Designing a minibinder for a response regulator, one mutation at a time

The target is a response regulator, or possibly one domain of it, and the binder is a 64-residue miniprotein with three helices.

Target sequence: MKFDPLIAQIIVARNFDHFTTSDVRSAYIALKKDPSIDPIHVRRKIYSELLKLVKKGWLKKLISNKKGFTRFSKTEAFNVETITLKSKLEARNEMDELNNQRPKLLEKLNKYKAEMLLNIGESEAYKELYLEFPELVDEIQPKYNKARDNNTKVLGKIKAIESLLKLNGSVEEI

Starting binder: MTERERRRAFYAGFSRAGLEADVEDTEGFIRIFAGDTDPEVRANLEVARRDLREMREVLAEEDQ

This is the structural model for those sequences.
Amino acid sequence: MKFDPLIAQIIVARNFDHFTTSDVRSAYIALKKDPSIDPIHVRRKIYSELLKLVKKGWLKKLISNKKGFTRFSKTEAFNVETITLKSKLEARNEMDELNNQRPKLLEKLNKYKAEMLLNIGESEAYKELYLEFPELVDEIQPKYNKARDNNTKVLGKIKAIESLLKLNGSVEEI
Amino acid sequence: MTERERRRAFYAGFSRAGLEADVEDTEGFIRIFAGDTDPEVRANLEVARRDLREMREVLAEEDQ
Repeated sequence: MKFDPLIAQIIVARNFDHFTTSDVRSAYIALKKDPSIDPIHVRRKIYSELLKLVKKGWLKKLISNKKGFTRFSKTEAFNVETITLKSKLEARNEMDELNNQRPKLLEKLNKYKAEMLLNIGESEAYKELYLEFPELVDEIQPKYNKARDNNTKVLGKIKAIESLLKLNGSVEEI
Repeated sequence: MTERERRRAFYAGFSRAGLEADVEDTEGFIRIFAGDTDPEVRANLEVARRDLREMREVLAEEDQ
């Protein structure tokens, strides 16, 4: 289960209790420092996250007769270390998954590099045929162009995998 | 006609966009395989470097 680490940071503060969604939103916006934030979207996101903790019994919802003034208070089950650890474990699991996929990504990279080499050989063969039989240019040039187009696609696939491997490599280096 | 002159004629027959795509493909091949030690791959790299040089010459003439 995913829990927003910035919201976790806000609510684990020792003196942050008996709060509203708007209290959390004010702190969230101040910490995020992103002028493009939609306050309505953020409030909905925060409320949804707080309700997860109510369902777990870590917060209780103090209902007011006035709508929009719902307060949340921390229960005995609210544990700073548990909430913080759970957020870190989810980040670690994502990192482990990327590392687990690295051998498969390298295998795909090697496959596409082999395909690129074959396509280069094909296109070079058409150039050699043109040099020997220039009168066949109308037959050769479309075939050359197709081999080139295939090679361009393979290059795009290689670039995509290299982008993921650089991300994976950076993680491993840390 | 020399082989070099025939290769230049081949490249001059492409659209500019087609020749630019060839340049990008050739640059990509050289980058990806630069560290490969296989003699056949190294021979292909030498051909690719020649072709890249000649394609760039054709593109530069079209900018005149």

The site is a helical surface running from Lys113 to Glu162 of the target. It includes hydrophobic residues such as Met116, Leu117 and Ile120, polar ones such as Gln141, Tyr144 and Thr152, and charged ones such as Lys127, Arg148 and Glu162.

All structures and binding effects here are computed, and none comes from an experiment. Each candidate is one binder mutation made on the current lead, which at first is the starting design.

1. Does the binder bind the target better with Y11K? Prediction: no, worse. Tyr11, in the binder's first helix, rests against the target's Lys127 and hydrogen-bonds to it. Lysine keeps no steady contact, and the backbone of the binder's Gly18 loses its hydrogen bond to the target's Arg148. Giving up the ring and putting a positive charge near Lys127 may both contribute. Tyr11 stays.

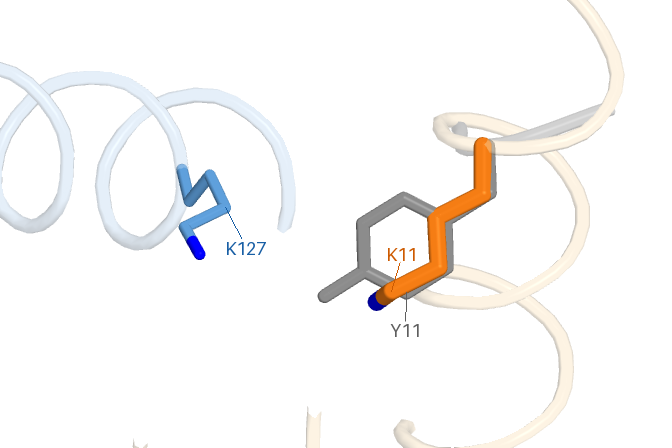
Y11K beside the target's Lys127, with the old side chain in gray, the new one in orange and target residues in blue. These views use one predicted model apiece and draw its polar contacts as dashes; the text goes by what most predictions agree on, which may be fewer bonds.

2. Does E3L compromise binding relative to the current lead? Prediction: no, it matches it. Glu3, near the start of the first helix, only grazes the target's Leu131, and leucine does the same, probably too far out for a greasy side chain to help. Elsewhere, the target's Arg148 gains a salt bridge with the binder's Asp25 and loses its bond to Gly18. The lead is unchanged.

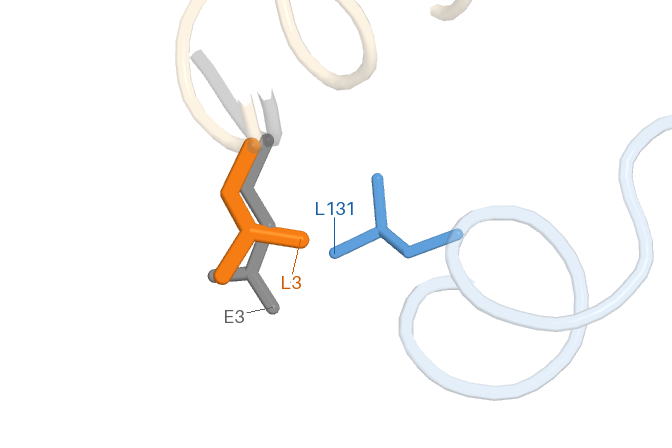
E3L with the target's Leu131.

3. Does F14Q improve complementarity at the interface? Prediction: yes, binding improves. Phe14, in the loop after the binder's first helix, lies against the target's Gln141 and Tyr144. Glutamine instead hydrogen-bonds to the target's Gln141 and Arg148, although the binder's Tyr11 loses its bond to Lys127. This polar patch seems to suit a hydrogen-bonding side chain better than a hydrophobic ring. F14Q becomes the current lead.

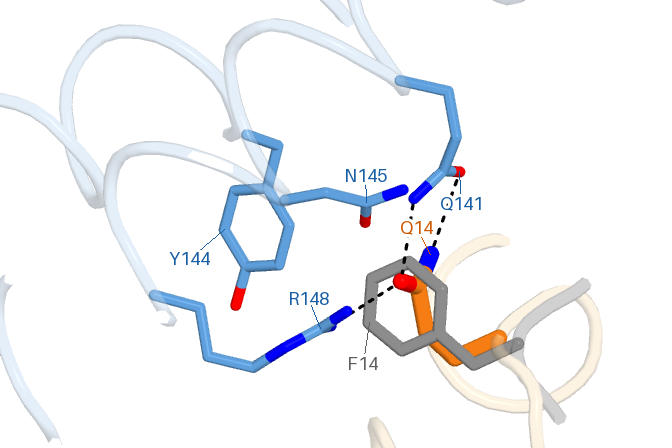
F14Q with the target's Gln141, Tyr144, Asn145 and Arg148.

4. Is E3A affinity-enhancing, affinity-reducing or affinity-neutral? Prediction: affinity-neutral. Shortening the binder's Glu3 to alanine removes its faint contact with the target's Leu131. With glutamate, leucine and alanine all faring alike, this position appears to contribute little. Glu3 is kept.

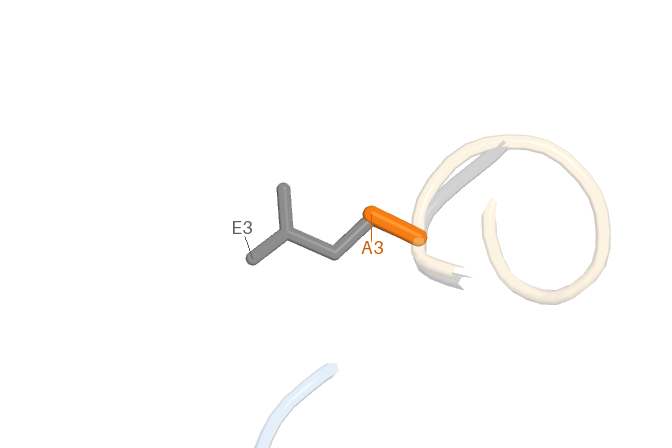
E3A, with the old binder laid onto the new pose and no target residue near enough to draw.

5. Is the R31H variant better, worse or the same as the current lead at binding? Prediction: worse. Arg31, in the binder's second helix, forms a salt bridge with the target's Glu162. Histidine is shorter and mostly uncharged, and finds no lasting partner. The binder's Tyr11 regains contact with Lys127, but that apparently cannot make up for the missing charge pair. Arg31 stays.

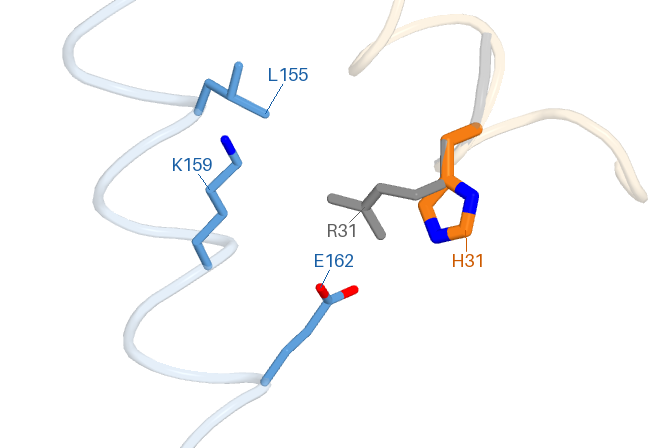
R31H with the target's Leu155, Lys159 and Glu162.

6. Does the binder bind better with E24Q? Prediction: no, about the same. Glu24, also in the second helix, pairs with the target's Lys159. Neutral glutamine gives up that salt bridge and just brushes the target's Leu155. Salt bridges exposed to water often add little, which may explain why this one seems dispensable. The lead keeps Glu24.

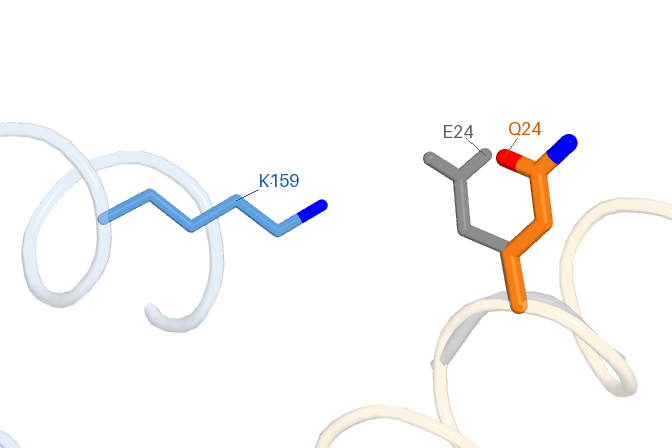
E24Q with the target's Lys159.

7. Does D22V compromise binding relative to the current lead? Prediction: yes, it does. Asp22, in the second helix, sits against the target's Tyr144 and Arg148, hydrogen-bonding to the first and forming a salt bridge with the second. Valine retains only the packing against Arg148. The binder's Gln14 also loses its bonds to Gln141 and Arg148, while Tyr11 regains its bond to Lys127. A branched, nonpolar side chain may disturb the surrounding polar network. Asp22 stays.

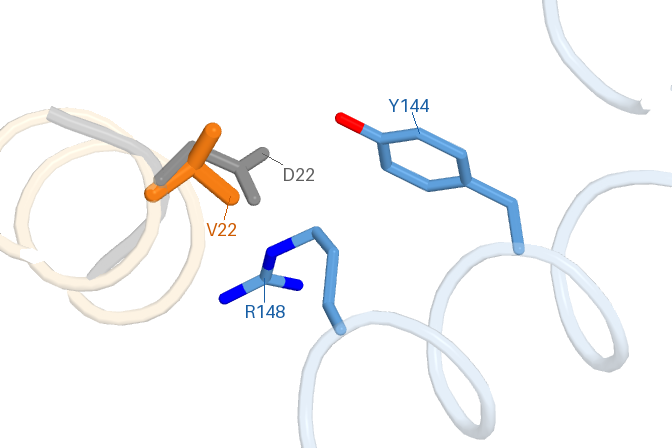
D22V with the target's Tyr144 and Arg148.

8. Does V41A improve complementarity at the interface? Prediction: no, binding worsens. Val41 reaches from the binder's third helix to the target's Leu117. Alanine loses that contact, and the binder's Phe33 no longer packs against the target's Met116. Valine's extra bulk probably helps keep this hydrophobic cluster snug, and it is retained.

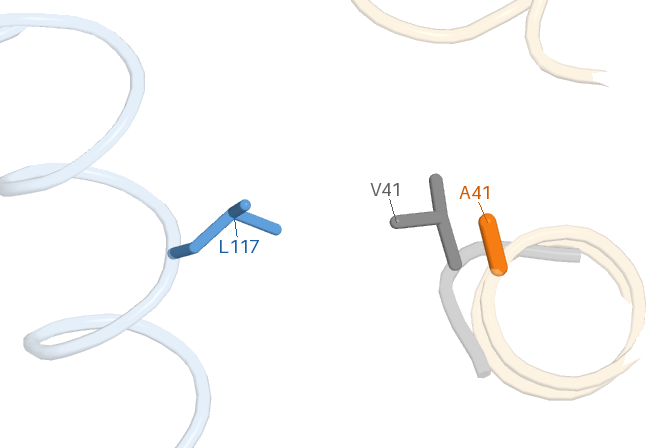
V41A with the target's Leu117.

9. Is D25S affinity-enhancing, affinity-reducing or affinity-neutral? Prediction: affinity-neutral. Asp25, midway along the second helix, touches the target's Asn151 and Thr152 and hydrogen-bonds to the latter. Serine keeps the bond but loses the packing. Meanwhile, the binder's Ala21 settles against Arg148 and Tyr11 returns to Lys127, so gains and losses may cancel. The lead is unchanged.

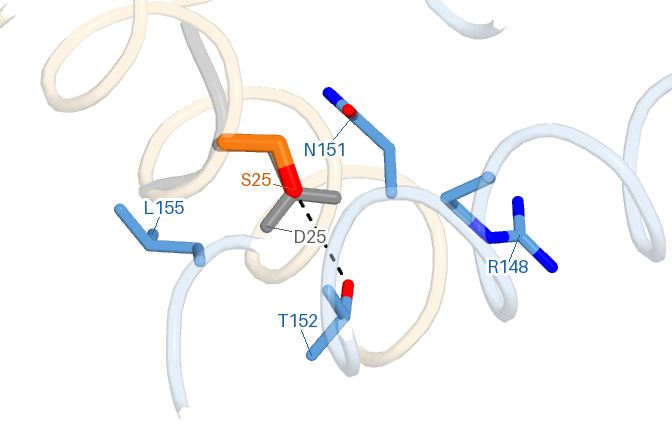
D25S with the target's Arg148, Asn151, Thr152 and Leu155.

10. Is the D25N variant better, worse or the same as the current lead at binding? Prediction: better. Asparagine preserves aspartate's contacts with the target's Asn151 and Thr152 and adds a hydrogen bond to the backbone of Arg148. The binder's Ala21 also comes to rest against Arg148. An amide can donate a hydrogen bond where a carboxylate only accepts, a plausible reason for the gain at almost the same size. D25N joins F14Q in the current lead.

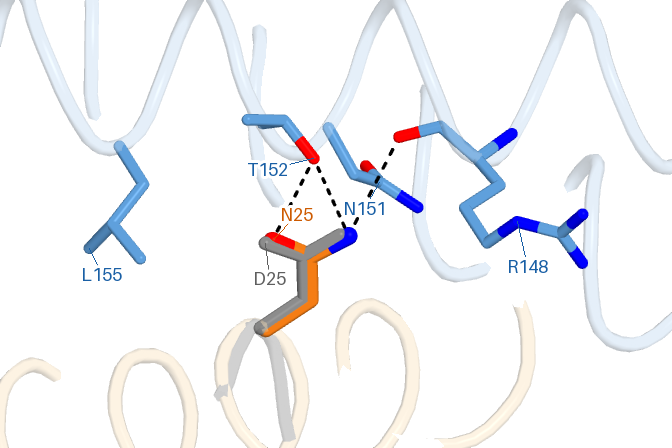
D25N with the target's Arg148, Asn151, Thr152 and Leu155.

11. Does the binder bind better with Q14N? Prediction: no, about the same. The shorter amide gives up the loop's hydrogen bonds to the target's Gln141 and Arg148, instead leaning on Gln141 and bonding to Asn145. The binder's Phe10 picks up contact with Gln141, and Asn25 shifts its packing from Thr152 to Arg148. The patch seems to offer alternative polar partners. Gln14 stays.

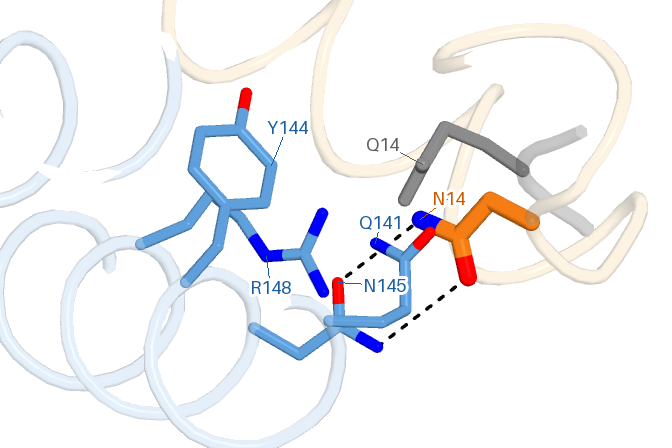
Q14N with the target's Gln141, Tyr144, Asn145 and Arg148.

12. Does R6L compromise binding relative to the current lead? Prediction: no, it matches it. Arg6, in the first helix, touches the target's Leu131 and hydrogen-bonds to its backbone. Leucine nestles against the target's Tyr130, Leu131 and Pro134, with a backbone hydrogen bond to Tyr130, and the binder's Phe10 reaches Gln141. Losses elsewhere may offset this: Gln14's bond to Gln141 goes, as do Ala21's packing and Asp22's salt bridge with Arg148. Arg6 is kept.

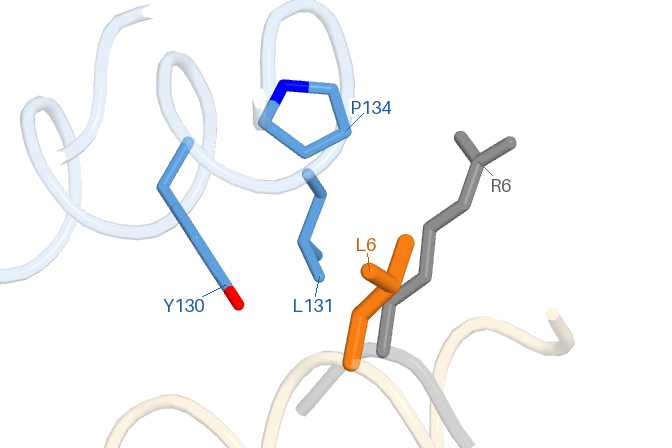
R6L with the target's Tyr130, Leu131 and Pro134.

13. Does F29K improve complementarity at the interface? Prediction: no, binding worsens. Phe29, in the second helix, covers the target's Met116, Leu117 and Ile120. Lysine keeps only Ile120 and forms a salt bridge with the target's Glu124. The binder's Tyr11 regains its bond to Lys127, but Phe33 leaves Lys113, and Arg148 loses its bond to Gln14 and its salt bridge with Asp22. A new charge pair seems poor compensation for uncovering hydrophobic surface. Phe29 stays.

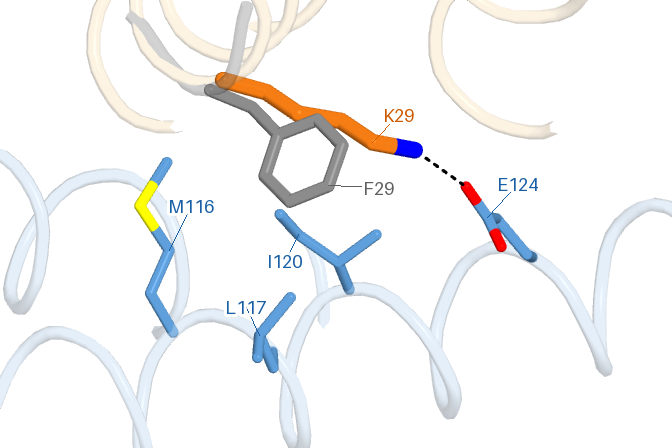
F29K with the target's Met116, Leu117, Ile120 and Glu124.

14. Is Q14E affinity-enhancing, affinity-reducing or affinity-neutral? Prediction: affinity-neutral. Glutamate replaces the loop's hydrogen bonds to the target's Gln141 and Arg148 with a salt bridge to Arg148. The binder's Asp22 loses its own bridge to that arginine, while Tyr11 bonds to Lys127 again. Arg148 appears simply to swap one acidic partner for another. The lead keeps Gln14.

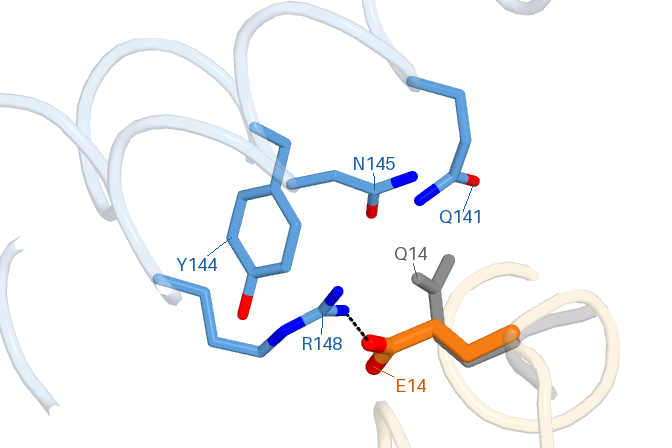
Q14E with the target's Gln141, Tyr144, Asn145 and Arg148.

15. Is the N25F variant better, worse or the same as the current lead at binding? Prediction: the same. Phenylalanine forfeits Asn25's hydrogen bonds to the target's Thr152 and Arg148 backbone, but stays against Asn151 and extends to Met116 and Ile120. The binder's Arg7 also loses touch with Leu131. Position 25 lies between polar and hydrophobic surfaces, and the new packing plausibly makes up for the lost bonds. Asn25 stays.

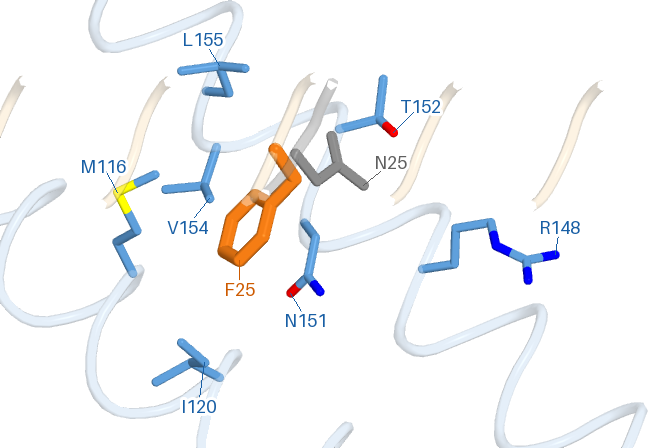
N25F with the target's Met116, Ile120, Arg148, Asn151, Thr152, Val154 and Leu155.

16. Does the binder bind better with F33E? Prediction: no, far worse. Phe33, late in the second helix, lies across the target's Lys113, Met116 and Leu117. Glutamate holds on to Met116 alone, and the binder's Val41 loses Leu117 too. The likely cost is twofold: the hydrophobic cluster loosens, and a charge sits against nonpolar surface without pairing with Lys113. Phe33 is retained.

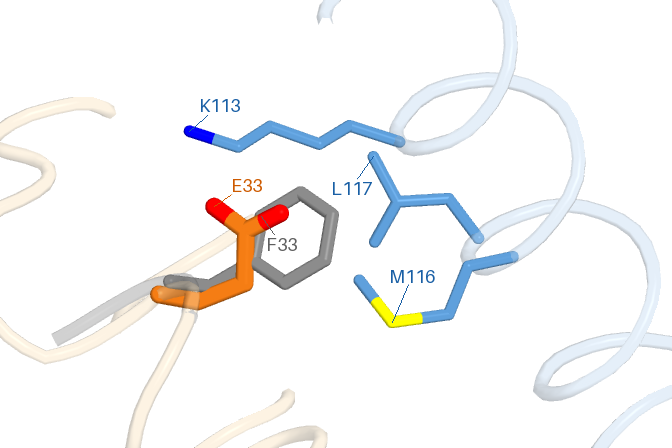
F33E with the target's Lys113, Met116 and Leu117.

17. Does D22G compromise binding relative to the current lead? Prediction: no, it matches it. Glycine drops Asp22's hydrogen bond to the target's Tyr144 and salt bridge with Arg148, and only skims the arginine. The binder's Ala21 also leaves Arg148, but Gln14 switches from Gln141 to Asn145, Tyr11 bonds to Lys127 and Arg6 reaches Pro134. The contacts do not fully explain this tolerance. It does suggest that valine's predicted penalty comes from what it adds, rather than just from losing aspartate. The lead is unchanged.

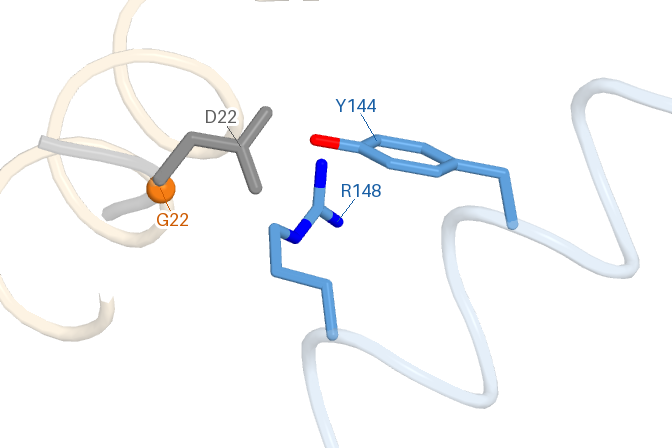
D22G with the target's Tyr144 and Arg148.

The best design overall carries F14Q and D25N. It is predicted to bind better than the starting design, and its interface is modelled with confidence.

Final binder: MTERERRRAFYAGQSRAGLEADVENTEGFIRIFAGDTDPEVRANLEVARRDLREMREVLAEEDQ

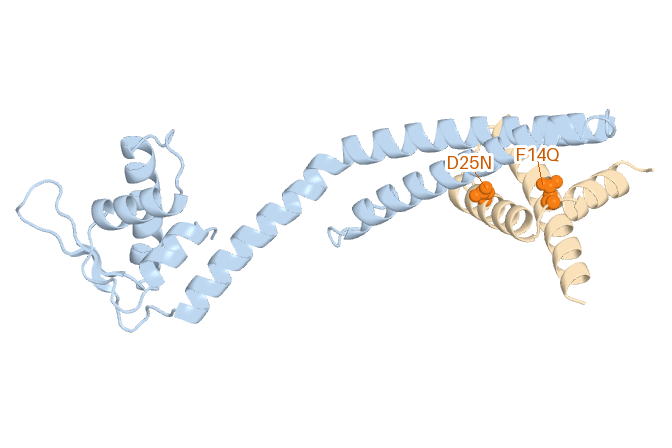
The final complex, with the target in pale blue, the binder in pale orange and the side chains that differ from the start as orange spheres.

So what does this target want? The predictions favor hydrophobic cover over its Met116, Leu117 and Ile120, supplied by the binder's Phe29, Phe33 and Val41. Avoid a charge at 29 and especially at 33, and avoid shrinking 41. They also favor a long, positive side chain at 31, facing the target's Glu162, and tyrosine over lysine at 11, although its contact with Lys127 comes and goes. The binder's Phe10 and Ile32 pack against the target too, but are untested.

Around the target's Gln141 and Arg148, the predictions favor a polar residue at binder position 14, with glutamine, asparagine and glutamate about equal. Position 25 does best with asparagine's hydrogen bonds or phenylalanine's packing. Position 22 accepts aspartate or glycine, but valine is best avoided. Positions 3, 6 and 24 tolerate the mutations tried, making them the likeliest places to vary the binder at little predicted cost.